# A minibinder for a probable molybdenum cofactor guanylyltransferase

The target was a probable molybdenum cofactor guanylyltransferase from Flavobacteriaceae.

Target sequence: MIHKKDITGIILAGGKSSRMGTDKGFLLWKGRPFIQHSIIALKPVVSKLIVVSDHTHYDILSYKRVQDIYPDAGPLSGLYSGLKASETEFNLVLSCDVPLINSSVLEKLLTNYNNDIAAVVCSADDKIMPLVALYHKNCYHVCKSLLDKGERRMMRLLDHLPSINYVLLDENETESVKNINSPTDLKNIENAN

Starting binder: NPLDLTDEELDEKFTYLIVVHDFEKLKAEGMSDDDIEKEILKMYPKYDKEVLKKYVKKPIAQN

Predicted starting complex, target first:
């Protein structure tokens, strides 16, 4: 059993999200910014929180903020930077582009952890979601090795981890991990909710 | 401990962040500070001018 005191939440709130013409973390869902939904989902299950972002405005939240160590290297750099800064062995990692995320899905990742596995990764709608996942801190070594070789792709990290448990979400849970990457995506979840 | 913030306290901090973000966005689009202030006060009528000016001008240095 993983205890809450041994878990850090890591939110990736930079990089590619800025390409929507604004910081994706500041897009609104039901009156709240995307990153706020990430925080609300993580709060009850973690003891510490790290925001990976270059945006110093997040410092008003008083959570630890770290910058990407490898500039322009996408979410693999963000994950590396967050895991390196984490002081706990277990890390729940979220990108901020899943605003419908909830604590129940995060707890499902925790309950599917077995000794000596490197990660527990969410799977929904035939997609592997490496940024809705639990990572052991030691994964940062693999991140660093790949980044030093010029690799930027998250799926390459998964290929190089020694052990992964994939958690397939139930049909009634898949909406909670939907990526929102466009104004059309946002309109679609507004119409369905 | 910032993880102990209530949903209301977290909403208040994020309202400030949204206001600052919107101000910076409109300024980058070429609006004057005065016009931006008017637009933000329409969007967030619960804030007065003095509160907005305090946070918009130096949002990070004031914490």
């Amino acid at each position: 059993m993983i205890h809450k005191k041994d878990i850090t939440g890591i939110i990736l709130a930079g990089g590619k999200s800025s390409r929507m013409g604004t910081d994706k973390g500041f897009l609104l869902w039901k009156g709240r910014p995307f990153i706020q939904h990430s925080i609300i989902a993580l709060k009850p299950v973690v003891s510490k929180l790290i925001v990976v972002s270059d945006h110093t405005h997040y410092d008003i939240l008083s959570y630890k903020r770290v910058q990407d160590i490898y500039p322009d290297a996408g979410p693999l750099s963000g994950l590396y930077s967050g895991l390196k800064a984490s002081e706990t062995e277990f890390n729940l990692v979220l990108s901020c582009d899943v605003p419908l995320i909830n604590s129940s899905v995060l707890e499902k990742l925790l309950t599917n952890y077995n000794n000596d596995i490197a990660a527990v990764v969410c799977s929904a709608d035939d997609k592997i979601m490496p940024l809705v996942a639990l990572y052991h801190k030691n994964c940062y070594h693999v991140c660093k090795s790949l980044l030093d070789k010029g690799e930027r792709r998250m799926m390459r990290l998964l290929d190089h981890l020694p052990s992964i448990n994939y958690v397939l979400l139930d049909e009634n849970e898949t909406e909670s991990v939907k990526n929102i990457n466009s104004p059309t995506d946002l309109k679609n979840i507004e119409n369905a909710n | 401990n910032p993880l102990d913030l209530t949903d209301e306290e977290l909403d208040e901090k994020f309202t400030y962040l949204i206001v600052v973000h919107d101000f910076e966005k409109l300024k980058a689009e070429g609006m004057s500070d005065d016009d931006i202030e008017k637009e933000i006060l329409k969007m967030y009528p619960k804030y007065d001018k003095e509160v907005l000016k305090k946070y918009v001008k130096k949002p990070i240095a004031q914490n």

All structures and binding outcomes described here were computed from models of the complex, and none was measured.

## The binder's first helix

When F14L, L17F and I18T were put into the starting binder, predicted affinity fell sharply. Originally, binder F14 lay against target P33, I35, Q36, I39 and L61, binder L17 against target F26, H57, I60 and L61, and binder I18 against target P33. The variant could not be placed reliably on the target. Shrinking one nonpolar side chain, enlarging another and making a third polar may have spoiled a close fit, and the starting design remained the baseline.

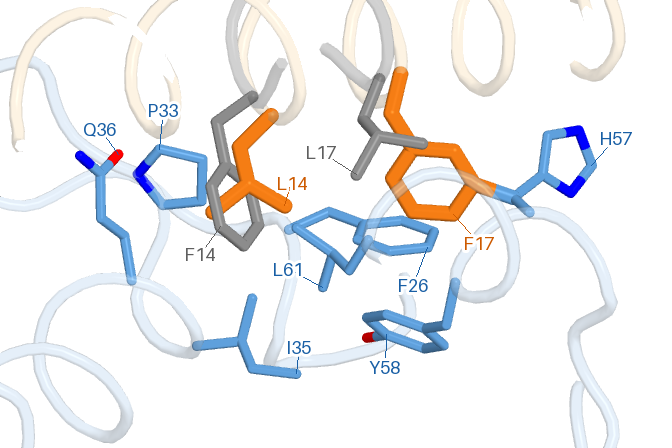
L17F and F14L near target F26, P33, I35 and L61, with old side chains in gray, new ones in orange and target residues in blue. Here and below, any dashes link polar atoms that lie close in one sampled model; only those that persist from model to model count as bonds in the text.

The D11L, Y16E, E24M variant probably bound less strongly, according to the model. Binder D11 had formed a salt bridge with target R32 and a hydrogen bond to target Q36, while binder Y16 touched target I60 and binder E24 hydrogen-bonded to target H57. No dependable pose emerged. Leucine and methionine cannot reproduce those polar interactions, a plausible reason for the decline, and the mutations were dropped.

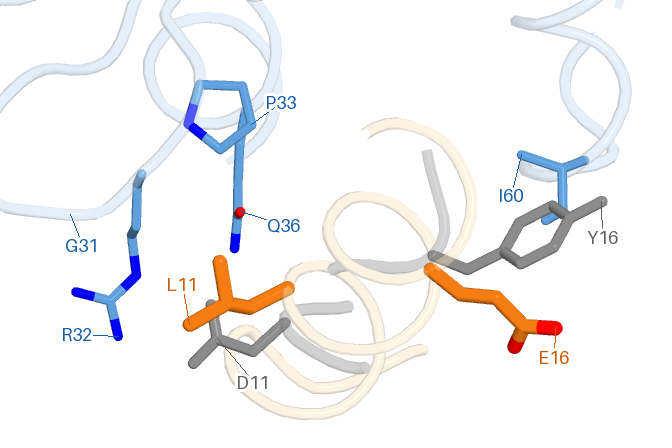
D11L and Y16E beside target R32, Q36 and I60.

The combination of L5D, L10F and Y16Q seemed to help predicted binding. Binder L10 had reached only target Q36, whereas F10 also covered I39, I40 and K43 of that helix. Binder D5 lacked the backbone hydrogen bond that L5 had made to target K43, and binder Q16 only grazed target I60, which was now met by binder V20, V51 and Y55. Any of these changes might have contributed, and all three mutations entered the new baseline.

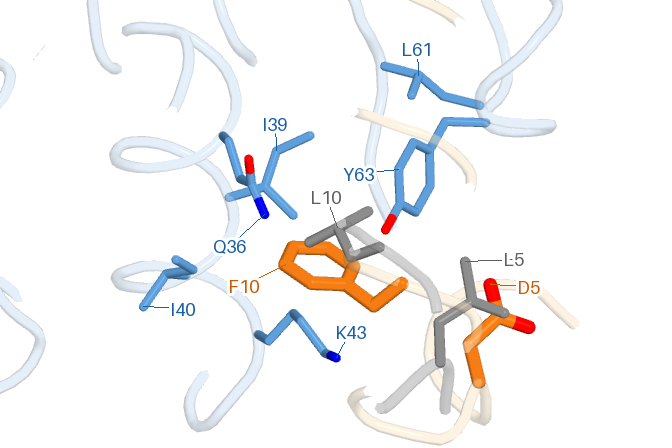
L10F and L5D near target Q36, I39, I40 and K43.

With F10W, L17Y and V20E added to this baseline, computed affinity dropped steeply. The replaced residues had all supplied nonpolar contact: binder F10 along the target helix, binder L17 among target F26, H57, Y58 and L61, and binder V20 beside target H57 and I60. The model found no convincing arrangement for the variant, which was set aside. Larger rings could have crowded the interface, or the new charge could have been poorly accommodated.

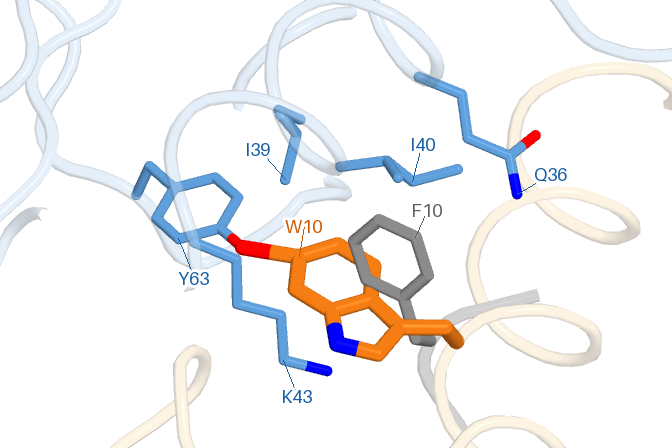
F10W beside target Q36, I39, I40 and K43.

The F10L variant was predicted to bind about as strongly as the baseline. Leucine retreated to target Q36 alone, while binder D5 made a backbone hydrogen bond to target K43. The ring's wider coverage therefore appeared dispensable here, and L10F by itself was unlikely to explain the earlier gain. The baseline kept F10.

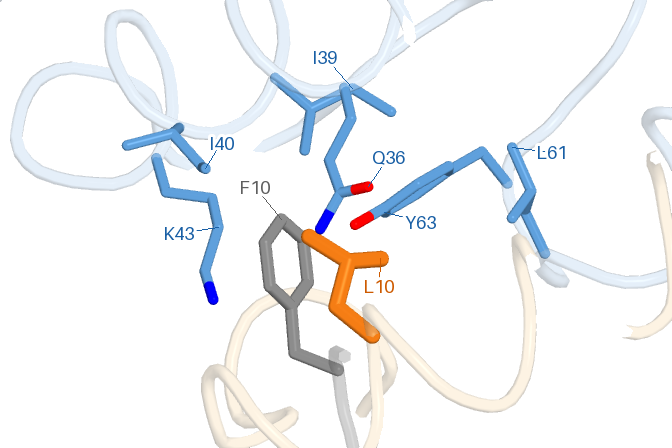
F10L against target Q36, I39, I40 and K43.

## The central patch and the flanking contacts

Together, P2F, L17S and V51A seemed to hurt predicted binding badly. Binder P2 had rested on target S62 and Y63, and binder V51 on target I60. The variant had no trustworthy pose and was discarded. Serine is too small and polar to fill the space binder L17 occupied between target F26 and L61, making L17S a reasonable suspect, though it was not tested alone.

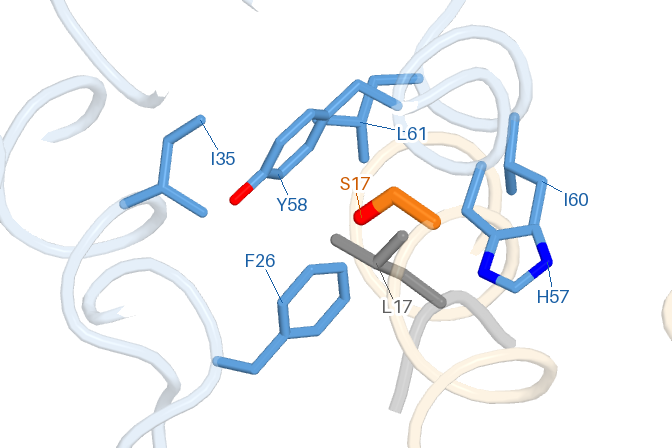
L17S, with the variant laid onto the earlier design's pose, near target F26, H57, Y58 and L61.

Introducing L3Q, F14Y and Y55F lowered modelled affinity greatly. Binder L3 had lain along target S47, K48, L49 and Y63; glutamine instead touched target K43 and hydrogen-bonded to the backbone of target V46. Binder Y14 kept the neighbors of F14 but brought a hydroxyl into largely nonpolar surroundings. Binder F55 lost the tyrosine's contacts with target D59 and I60. Either lost packing or a buried hydroxyl could have been costly, and the baseline stood.

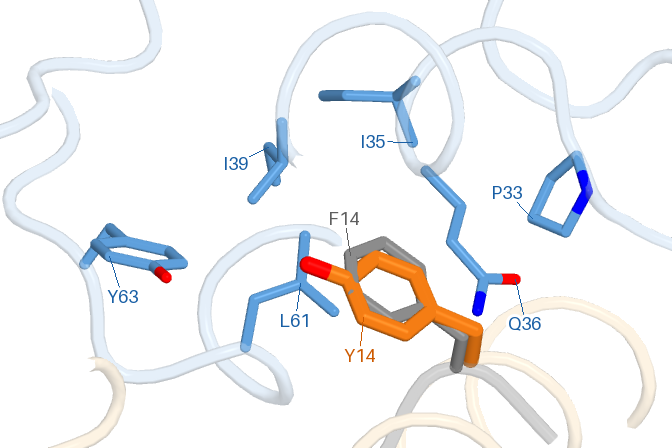
F14Y among target P33, I35, Q36, I39 and L61.

The F10Y variant was expected to bind far less strongly. Tyrosine retained the contacts of phenylalanine and added a hydrogen bond to the backbone of target Q36, while binder F14 lost touch with target I35. Since leucine had been tolerated, the hydroxyl was the likely problem: it may have been costly to strip of water, or may have nudged the binder helix out of place. Despite its extra hydrogen bond, the mutation was not kept.

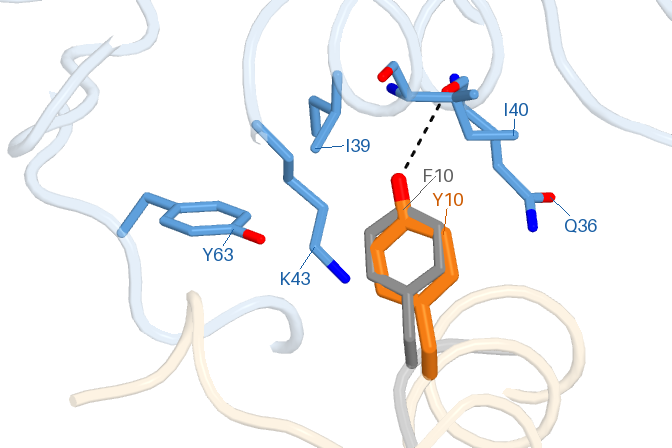
F10Y beside target Q36, I39, I40 and K43.

## The rim around target T22 and D23

H21Y, E24D and K46V together appeared to improve predicted binding. Binder H21 had hydrogen-bonded to target T22 and leaned on target F26. The longer Y21 preserved those interactions and also bonded to the side chain and backbone of target D23. Binder D24 maintained the hydrogen bond to target H57, and binder V46 touched target G31, where lysine had made no lasting contact. Binder K25 also gained a bond to target T22. Tyrosine plausibly suited a rim offering both an aromatic surface and polar partners, but the credit belonged to the whole set, which became the baseline.

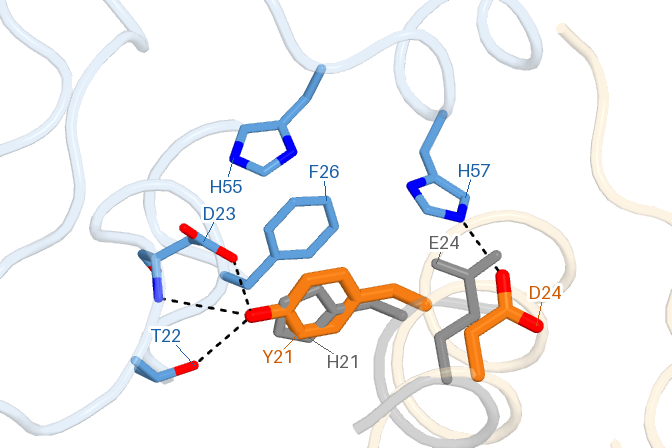
H21Y and E24D near target T22, D23, F26 and H57.

When L17E, D24E and Y47F were introduced, predicted affinity fell a long way. Binder L17 had been surrounded by target F26, H57, Y58, I60 and L61, and binder Y47 had touched target P33 and hydrogen-bonded to target Q36. The complex could no longer be modelled with assurance. Glutamate had been tolerated at binder position 24 before, so a charge in the leucine's site or the missing tyrosine hydroxyl seemed likelier causes. None of the mutations was retained.

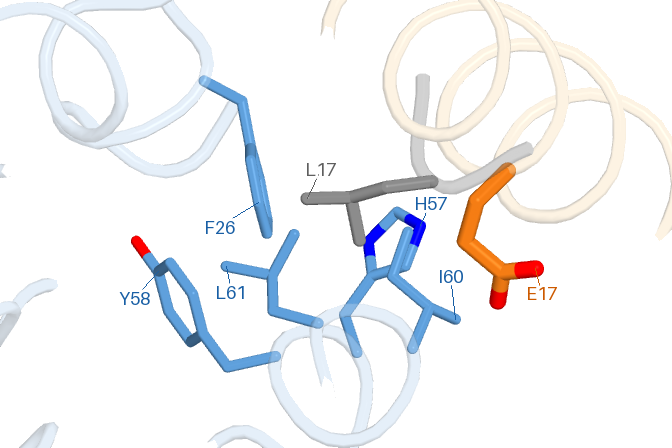
L17E among target F26, H57, Y58, I60 and L61.

The F10L, Y21H, V46E variant was computed to bind less strongly. Binder L10 again reached only target Q36. Binder H21 still bonded to target D23, but no longer to its backbone or to T22, and binder E46 lost the valine's contact with target G31. Because F10L had been neutral earlier, the other two mutations were the more probable culprits. The baseline was unchanged.

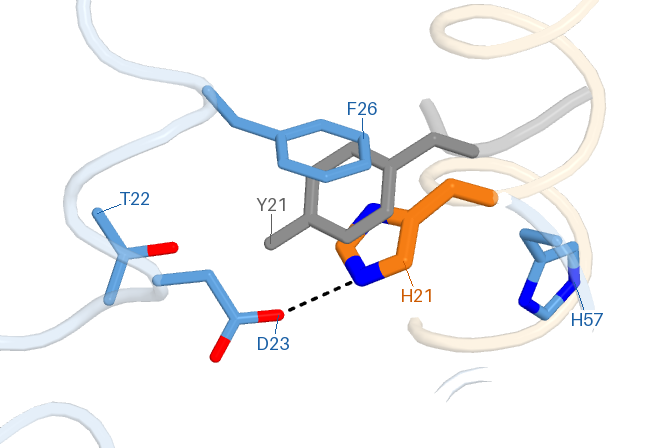
Y21H near target T22, D23, F26 and H57.

Q16Y, Y21H and D22N in combination seemed very harmful to predicted binding. Binder Y16 touched target I60 as glutamine had, and binder position 22 made no persistent contact in either form. Binder H21 lay against target F26, H55 and H57 without any of the tyrosine's hydrogen bonds, and binder L3 and L17 each shed some packing. The weakened polar network may have contributed to the decline, and the variant was abandoned.

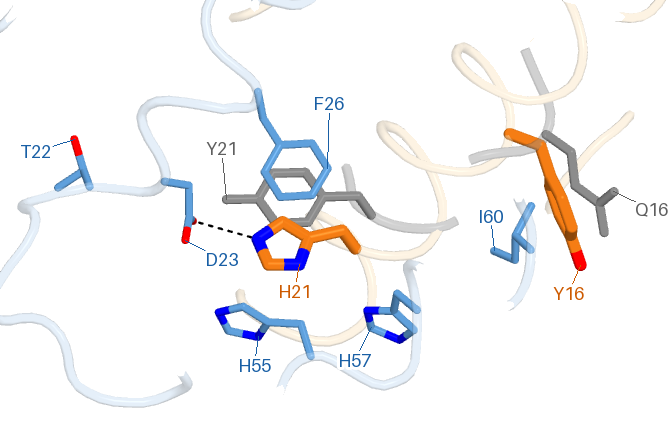
Y21H and Q16Y with target T22, D23, F26, H57 and I60.

Adding Y21L, Y47K and Q62R to the baseline cut expected affinity sharply. Binder L21 met target F26 and H57 but could not hydrogen-bond to T22 or D23. Binder K47 gave up the tyrosine's hold on target P33 and Q36, and binder position 62 stayed clear of the target. Losing both tyrosines offered the simplest explanation, although their shares could not be separated. The baseline kept both.

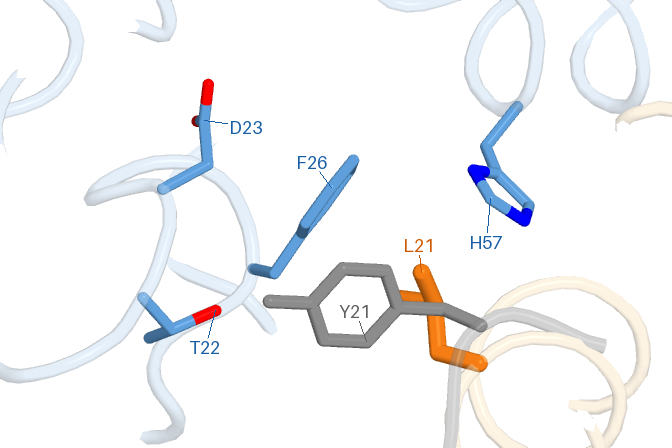
Y21L near target T22, D23, F26 and H57.

The K13N, L17M, Y21F variant was predicted to bind much more weakly. Binder K13 had lain against target L61, and the shorter asparagine may not have reached it. Methionine exchanged the branched shape of binder L17 for a flexible chain, and phenylalanine removed the hydroxyl of binder Y21. With no reliable pose, these explanations remained conjecture, and the variant was not carried forward.

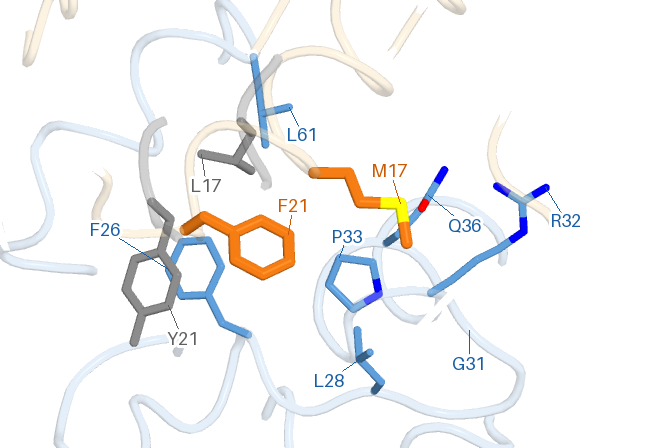
L17M and Y21F, with the variant laid onto the earlier design's pose, near target F26, L28, P33 and L61.

## The surface from target L28 to P33

Y44G alone seemed to damage predicted binding severely. Binder Y44, in a loop, had covered target L28, whereas glycine made no stable contact. Binder I18 picked up contact with L28, but binder L3, L17 and V20 each lost some packing. The tyrosine may thus have braced the binder as well as covering a hydrophobic residue, and glycine could have loosened the loop. Y44 stayed.

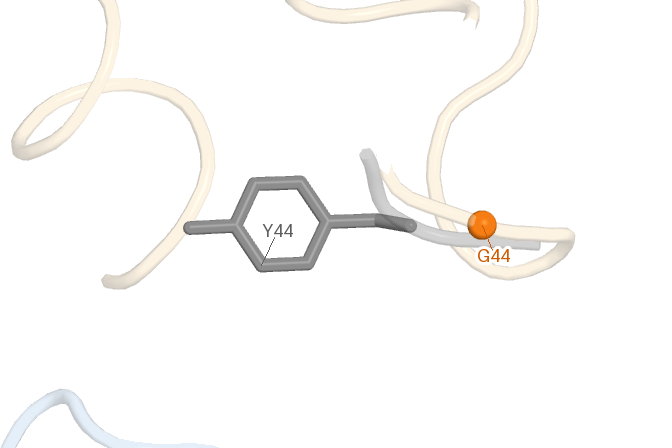
Y44G, with the old binder laid onto the new pose and no target residue close enough to be drawn.

When I18V was put into the binder, predicted affinity rose. Valine rested against target P33 just as isoleucine had, so the contacts did not explain the gain. A slightly smaller nonpolar side chain may simply have fitted more comfortably. The mutation was kept.

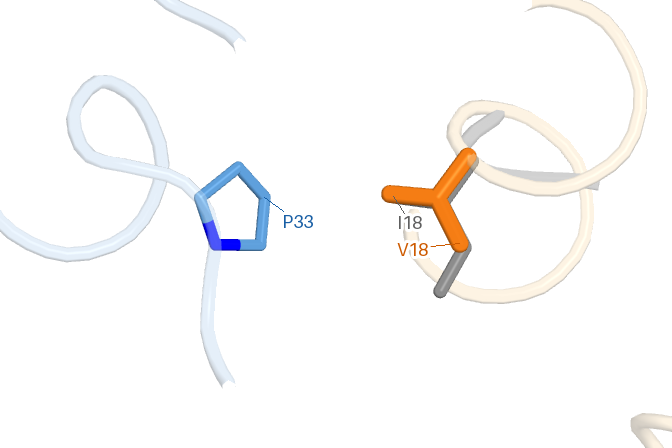
I18V beside target P33.

## The interface as a whole

That variant was the best overall, with a confidently modelled interface and predicted binding far stronger than at the start. It carried L5D, L10F, Y16Q, I18V, H21Y, E24D and K46V.

Final binder: NPLDDTDEEFDEKFTQLVVVYDFDKLKAEGMSDDDIEKEILKMYPVYDKEVLKKYVKKPIAQN

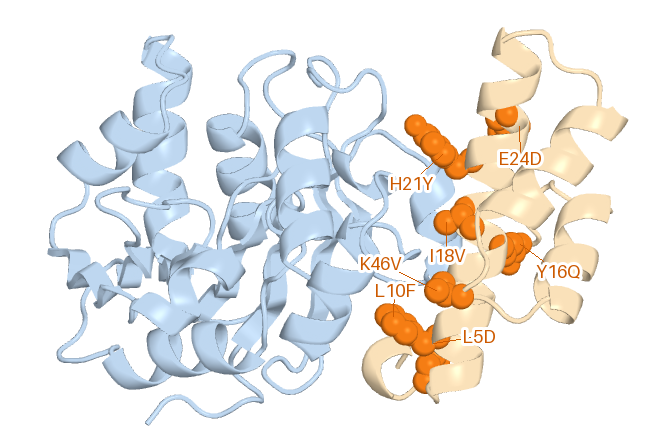
The whole final complex, with the target in pale blue, the binder in pale orange and side chains that differ from the start as orange spheres.

The predictions favored a binder helix with a closely fitted nonpolar face: F14 against target P33, I35, I39 and L61, L17 between target F26 and L61, V18 on target P33, and V20 beside target H57 and I60. Every variant replacing F14 or L17 fared far worse, though always with other mutations present. Binder position 10 accepted phenylalanine or leucine. Outside the helix, the models supported an aromatic binder Y44 over target L28 and, less directly, binder L3 along target S47 to L49 and a small nonpolar binder V46 near target G31.

Around this core, the favored designs offered matched polar groups: binder Y21 and K25 for target D23 and T22, binder D11 for target R32 and Q36, binder Y47 for target Q36, and an acidic residue at binder position 24 for target H57. The clearest changes to avoid were tyrosine at binder position 10 and glycine at 44. More tentatively, the predictions argued against adding bulk, charge or polarity to the nonpolar face, and against removing the tyrosine hydroxyls at its rim.